# Designing a minibinder against a Nitrosopumilus HPt domain

The binder covers a mostly helical surface on an HPt domain-containing protein from Nitrosopumilus. Near the target's N-terminus, phenylalanine, valine and alanine side chains lie exposed, joined by a glycine, leucine, proline and methionine from further along the chain. Charged residues border this nonpolar patch.

Target sequence: MSDEFLAVATREIGEDLAGLEAIFTICKNDRDVISNADNFQKHTHKIRGLAPMMGKASLGKISGSLDTLLKTVLPGNDVDGIFDLLSEILPFMKSLMADDACDFLAVEEKISKIQNVSN

Starting binder (81 residues): NSMTAKEIQSLLAYMLKQVNEAQAEKGNSPAIEEFKKNYAVAKKLADELAKLKGEGAEVLRKITEKAFMKAFRAYIEVLKE

Predicted starting complex, target first:
């Protein structure tokens, strides 16, 4: 495999995961998460576009689900539970870089519940 | 330690699909044009690499991987938009 491709893709995803963590660290509650949805979304957008190229299908799917939530559901809506959801999902996304075999289906189901509550 | 022609072709197709979706949503940009220019070169080389057997394949593969990396770096810039 091309060492340059792997190194560049891994660095980009790592920077985006760190960016998500940094934004979340300044959030205290659901309102803070919602207020920062655009900033979170910039990182989930990049991870969604890069992770499948590295064979990180689970990371790509979780990132895409979060990207949709951040882009289309959180703006302008009161969504209870998003802070707790991110506190669980962000460390899980980091572990998916190391081991794509983690059970992402349970996490994706939790994202779907948040999306449907705003319905 | 190296990419096959099929792997390069598949990744190029994936990137083009994402860039076309970005263009449909947000319109054209200099980053999108730069990606398409580099994509065209990498695509042609990858298609030739897929046909080539025997001697010369390693040289063509190295050239193709360099063109792929140019397209990939341009793709990253599209994603930042």
């Amino acid at each position: 495999m091309s060492d340059e491709f792997l190194a560049v893709a891994t660095r980009e995803i790592g920077e985006d995961l760190a960016g998500l963590e940094a934004i979340f660290t300044i959030c205290k509650n659901d309102r803070d998460v919602i207020s920062n949805a655009d900033n979170f979304q910039k990182h989930t957008h990049k991870i969604r576009g890069l992770a499948p190229m590295m064979g990180k299908a689970s990371l790509g799917k979780i990132s895409g689900s979060l990207d949709t939530l951040l882009k289309t559901v959180l703006p302008g809506n009161d969504v209870d539970g998003i802070f707790d959801l991110l506190s669980e999902i962000l460390p899980f996304m980091k572990s998916l870089m190391a081991d794509d075999a983690c059970d992402f289906l349970a996490v994706e189901e939790k994202i779907s519940k948040i999306q449907n509550v705003s319905n | 330690n190296s990419m096959t022609a099929k792997e390069i072709q598949s990744l190029l197709a994936y990137m083009l699909k994402q860039v076309n979706e970005a263009q449909a949503e947000k319109g054209n940009s200099p980053a999108i044009e730069e990606f398409k220019k580099n994509y065209a070169v990498a695509k042609k080389l990858a298609d030739e690499l897929a046909k080539l057997k025997g001697e010369g394949a390693e040289v063509l593969r190295k050239i193709t991987e360099k063109a792929f990396m140019k397209a990939f770096r341009a793709y990253i810039e599209v994603l930042k938009e």

All structures and binding outcomes here are computer predictions, not measurements.

The binder meets the target mainly through helices 1 and 3. Each step makes substitutions in the template, the best design so far, and is compared with it. Residues belong to the binder unless marked as the target's.

## Step 1: E7I + Y14N

E7I + Y14N, both in helix 1, is predicted to weaken binding, so the starting design remains the template. Tyr14 hydrogen bonds to the backbone of target Arg48 and Gly49 and rests against target Pro52 and Met53. Asn14 keeps none of this, probably because it is too short. Position 7 makes no lasting contact as either Glu or Ile.

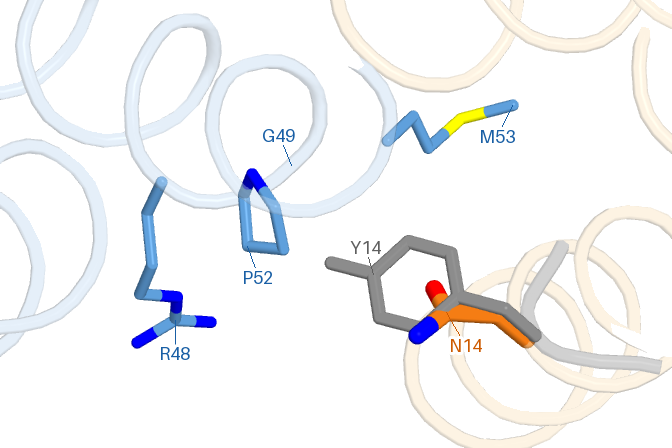
Y14N beside target Arg48, Gly49, Pro52 and Met53, with the old side chain gray, the new one orange and target residues blue. These views use one predicted model apiece and draw its polar contacts as dashes; a bond that most other predictions lack is treated as absent in the text.

## Step 2: S2I + M69Y

With S2I + M69Y, the modelled interaction gets weaker, and neither is kept. Ser2, in the N-terminal loop, only grazes target Ser2, and Ile2 loses that touch. In helix 3, Tyr69 retains the contacts of Met69 with target Glu4 and Phe5, adding hydrogen bonds to target Ser2 and the Phe5 backbone. However, the salt bridge from Arg73 to target Glu4 disappears, which may outweigh those gains.

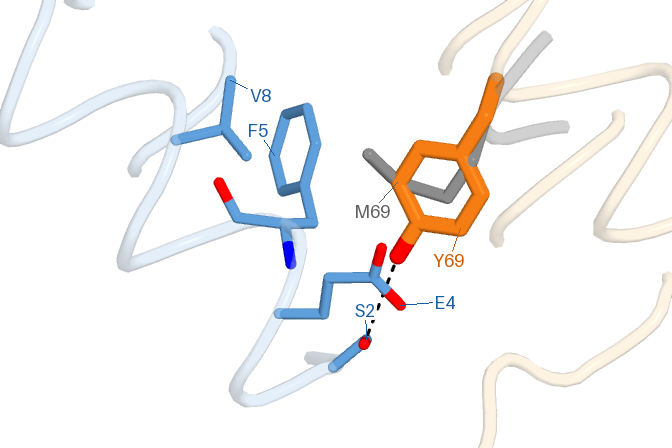
M69Y with target Ser2, Glu4, Phe5 and Val8.

## Step 3: R73N + L79W

R73N + L79W, in helix 3, is predicted to bind worse and is dropped. Neutral Asn73 escapes the like charge of target Arg11 but gives up the bridge to target Glu4, merely brushing target Val8. Leu79 fits against target Lys46, Gly49 and Leu50, whereas Trp79 lies against target His45 and Lys46, perhaps too bulky for the original spot. Tyr75 gains contact with target Leu50, evidently without compensating.

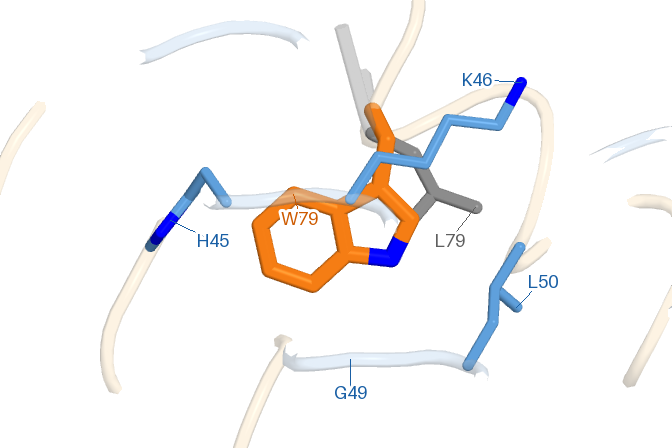
L79W with target His45, Lys46, Gly49 and Leu50.

## Step 4: L11F + F72Y

L11F + F72Y is expected to be a much weaker binder, leaving the template unchanged. In helix 1, Phe11 touches target Phe5 and Met53 just as Leu11 does. Phe72, in helix 3, sits amid target Phe5, Val8, Ala9, Leu50 and Met53. Tyr72 hydrogen bonds to the backbone of target Phe5 and Ala9 but loses nonpolar contact with Ala9 and Leu50, while Tyr14 loses its bond to target Gly49. The hydroxyl may suit this greasy site poorly, or the larger Phe11 may crowd it.

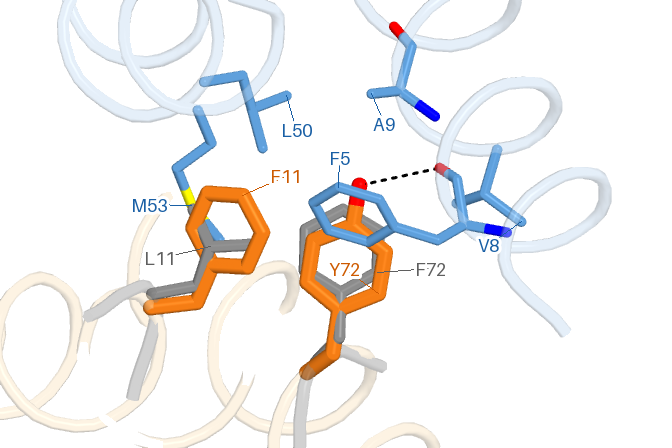
F72Y and L11F with target Phe5, Val8, Ala9, Leu50 and Met53.

## Step 5: M15Y + I76W

The predicted effect of M15Y + I76W is strongly negative, and the pair is discarded. In the template, Met15 in helix 1 lies against target Met53, and Ile76 in helix 3 against target Glu12. The variant cannot be placed reliably on the target, so its contacts are unknown. Large rings may not fit where these smaller side chains do.

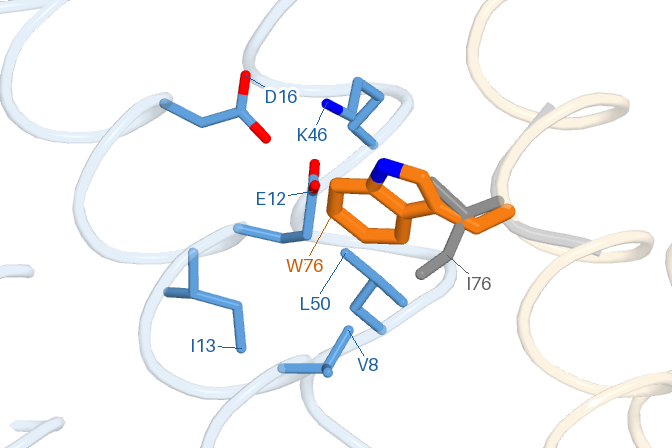
I76W, laid onto the template's pose, with target Val8, Glu12, Ile13, Asp16, Lys46 and Leu50.

## Step 6: Y14H + K80Y

Y14H + K80Y is predicted to weaken binding and is not adopted. His14 preserves most of the role of Tyr14, missing only the bond to the target Arg48 backbone. Near the end of helix 3, Tyr80 stays against target Lys46, as Lys80 does, and adds a hydrogen bond to target Glu12. The contacts alone do not clearly explain the decline.

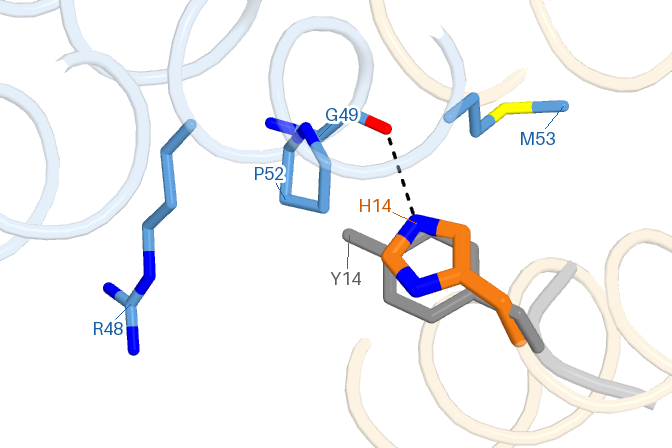
Y14H with target Arg48, Gly49, Pro52 and Met53.

## Step 7: Y14I + R73S

For Y14I + R73S the modelled interaction is weaker, so the template stands. Ile14 has no side-chain group for hydrogen bonding to the target backbone and only skims target Met53. Ser73 leaves the interface, forfeiting the bridge to target Glu4. Either loss could account for the result.

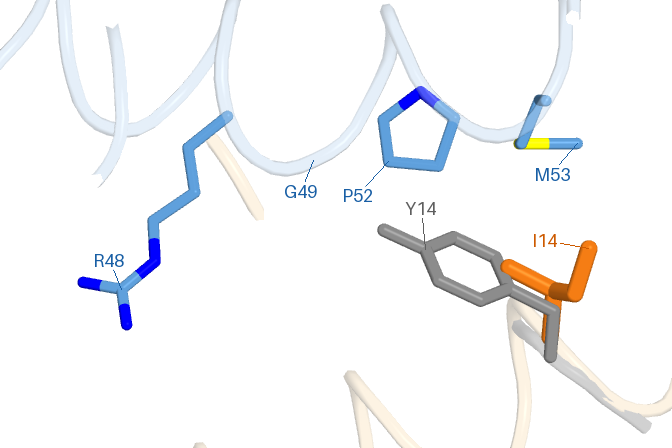
Y14I with target Arg48, Gly49, Pro52 and Met53.

## Step 8: Y75R + L79F

Y75R + L79F, in helix 3, is predicted to bind worse and is set aside. Tyr75 covers target Gly49 and Met53 and hydrogen bonds to the Gly49 backbone. Glycine has no side chain, so a flat ring can approach closely. Arg75 touches only target Leu50, and Phe79 sits loosely by target His45 and Lys46, echoing Trp79. Gln18 picks up a bond to target Gly49, but Tyr14 leaves target Pro52 and Glu25 loses its salt bridge to target Lys71.

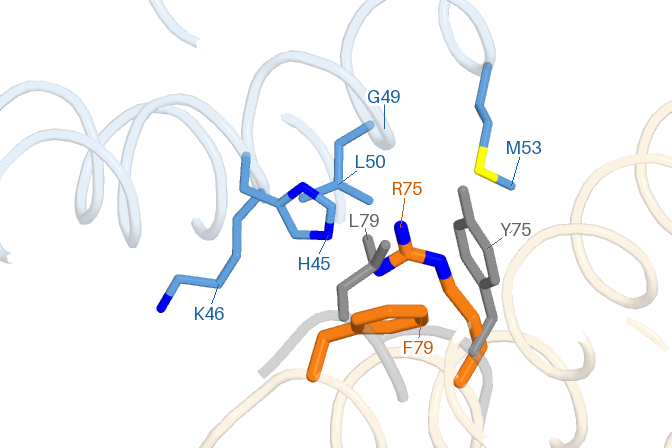
Y75R and L79F with target His45, Lys46, Gly49, Leu50 and Met53.

## Step 9: L11A + F72Q

L11A + F72Q is predicted to weaken binding sharply and goes no further. No trustworthy bound arrangement emerges. Leu11 and Phe72 both cover target Phe5 and Met53, so shrinking one and making the other polar probably strips the interface of its hydrophobic center.

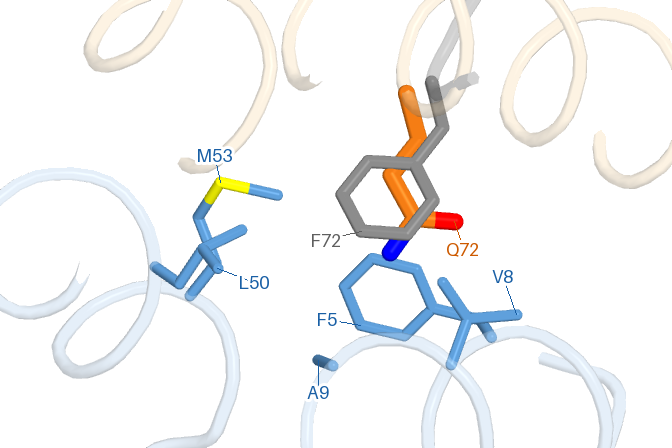
F72Q with target Phe5, Val8, Ala9, Leu50 and Met53.

## Step 10: Y14K + F72L

With Y14K + F72L, the modelled interaction gets far weaker, and the template is retained. Lys14 loses the backbone hydrogen bonds and makes only glancing contact with target Pro52. Leu72 reaches just target Phe5, suggesting that a smaller nonpolar side chain cannot span the patch as Phe72 does. Tyr75 again gains target Leu50.

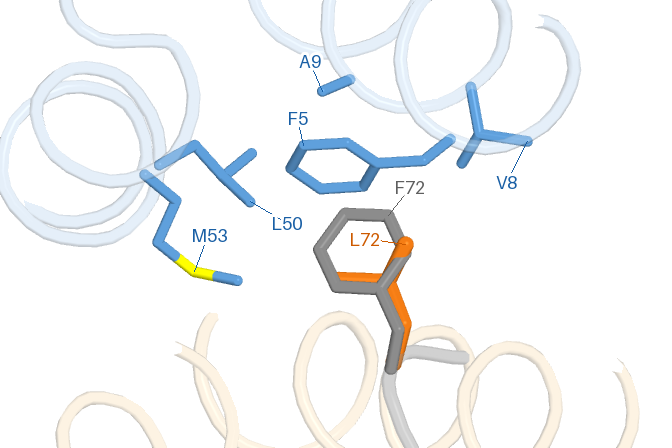
F72L with target Phe5, Val8, Ala9, Leu50 and Met53.

## Step 11: E65S + E81Q

E65S + E81Q is predicted to strengthen binding and becomes the template. Neither position 65 in helix 3 nor position 81 at the C-terminus holds a contact with the target, before or after, so contacts do not explain the gain. Removing negative charge may reduce long-range repulsion from the acidic target.

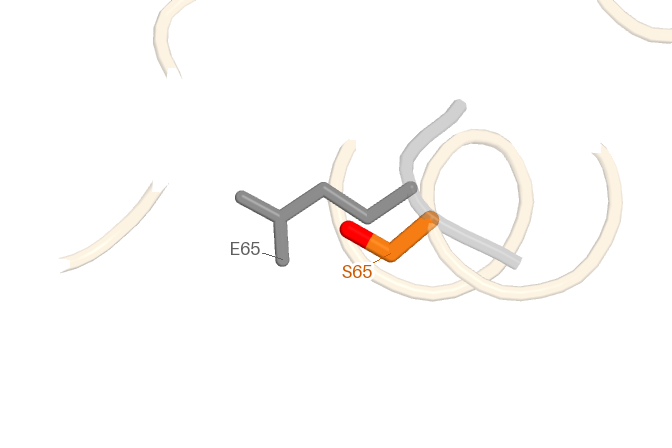
E65S, with no target residue close enough to be drawn.

## Step 12: M69F + K80R

M69F + K80R is expected to be a weaker binder, so the step 11 template stays. Arg80 forms a salt bridge with target Glu12 while still touching the like-charged target Lys46. Phe69 keeps target Glu4 and Phe5 but loses target Val8, which Met69 reaches in this template. Met3 also loses target Met1. As with Tyr69, the bridge from Arg73 to target Glu4 breaks, suggesting that a ring at 69 disturbs it.

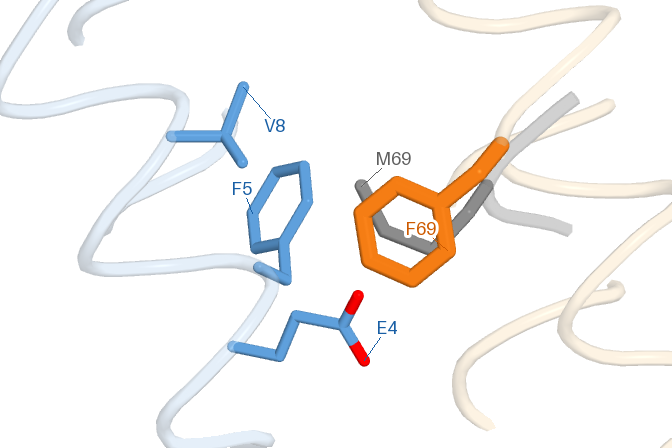
M69F with target Glu4, Phe5 and Val8.

## Step 13: A71V + K80R

A71V + K80R is predicted to bind better, and both are carried forward. Position 71, in helix 3, has no lasting target contact as Ala or Val. Arg80 again bridges to target Glu12, helped perhaps by its long reach and broad guanidinium group, and Tyr75 gains target Leu50. The contrast with step 12 points to M69F as a liability there, although Val71 may also help here by adjusting the binder's own packing.

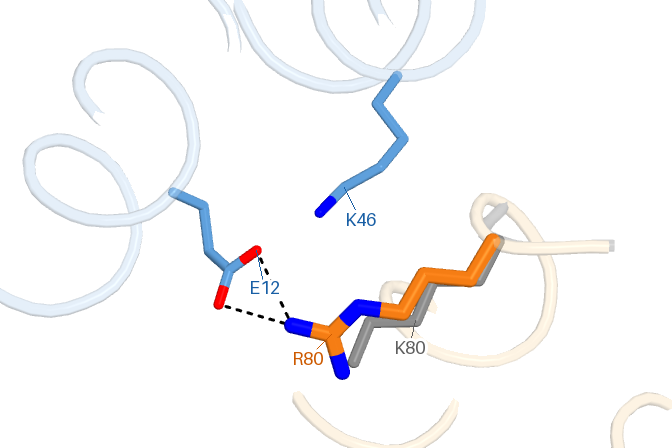
K80R with target Glu12 and Lys46.

## Step 14: Y14F + R80K

The predicted effect of Y14F + R80K is negative, and the template keeps Tyr14 and Arg80. Phe14 still rests against target Pro52 and Met53 but lacks the hydroxyl for bonding to target Gly49. Lys80 stays by target Lys46 without bridging to target Glu12. Tyr75 loses target Leu50, while Glu25 regains its bridge to target Lys71. The lost polar links plausibly explain the decline, but their shares cannot be separated.

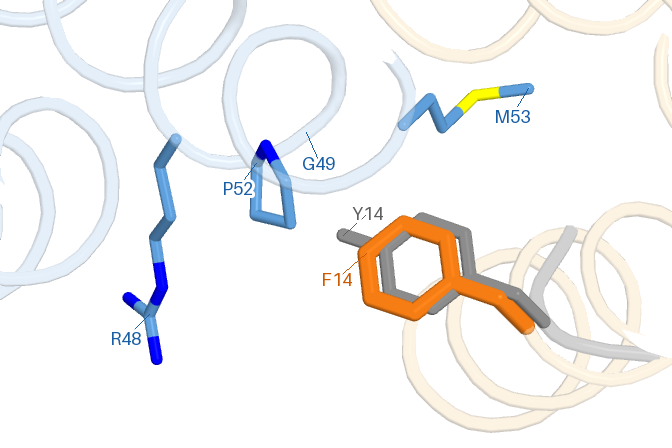
Y14F with target Arg48, Gly49, Pro52 and Met53.

## Step 15: Y14F + F68I

Y14F + F68I is predicted to bind far worse and is also dropped. Phe14 again lacks the bond to target Gly49. Phe68, in helix 3, lies against target Phe5, but Ile68 does not reach it. The losses spread: Leu11 leaves target Phe5, Tyr75 leaves target Leu50, and Leu79 leaves target Lys46. The steeper fall than in step 14 suggests that the Phe68 ring helps seat the wider interface.

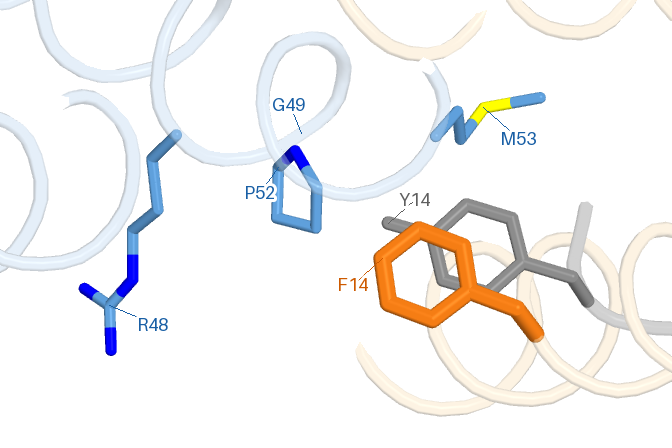
Y14F with target Arg48, Gly49, Pro52 and Met53.

## Step 16: A22E + L60K

With A22E + L60K, the modelled interaction gets stronger, and this becomes the template. Ala22, in helix 1, is out of contact, whereas the longer Glu22 hydrogen bonds to target His45 at the rim. Position 60, in helix 3, stays away from the target as Leu or Lys. The new bond is a plausible cause, though Lys60 may contribute through charge.

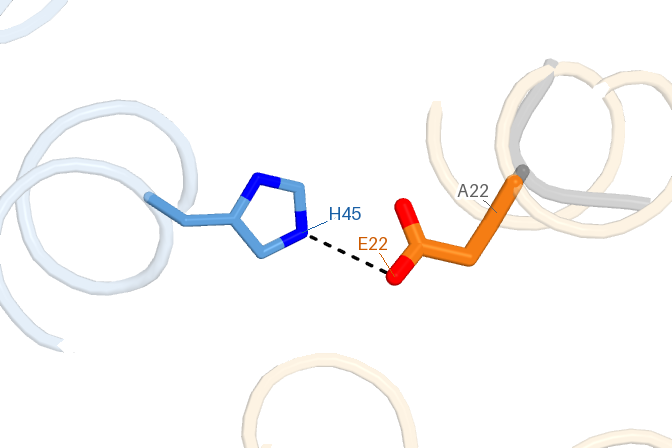
A22E with target His45.

## The resulting design

The best design overall is that of step 16, carrying A22E + L60K + E65S + A71V + K80R + E81Q. It is predicted to bind far better than the start, with a confidently modelled interface.

Final binder: NSMTAKEIQSLLAYMLKQVNEEQAEKGNSPAIEEFKKNYAVAKKLADELAKLKGEGAEVKRKITSKAFMKVFRAYIEVLRQ

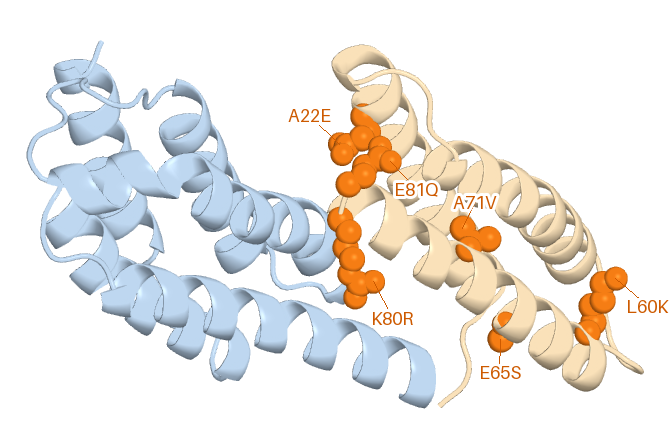
The final complex, with the target pale blue, the binder pale orange and side chains that differ from the start as orange spheres.

## What this target wants

Because substitutions came in pairs, preferences at single positions are inferences.

The predictions favor a closely fitted nonpolar center over target Phe5 and Met53: aromatic Phe68 and Phe72, aliphatic Leu11 and flexible Met15 and Met69, with Ile76 and Leu79 alongside. Around target Gly49 they favor Tyr14 and Tyr75, which combine flat rings with hydrogen bonds to the backbone. At the rim they favor long charged side chains: Arg73 for target Glu4, Arg80 for target Glu12 and Glu22 for target His45. Neutral residues at 65 and 81 may also help.

They argue against shrinking Phe68 or Phe72, adding polarity at 72, replacing either tyrosine, shortening Arg73, and placing rings at 11, 15, 69, 76 or 79. New hydrogen bonds do not appear to repay the loss of established packing or salt bridges.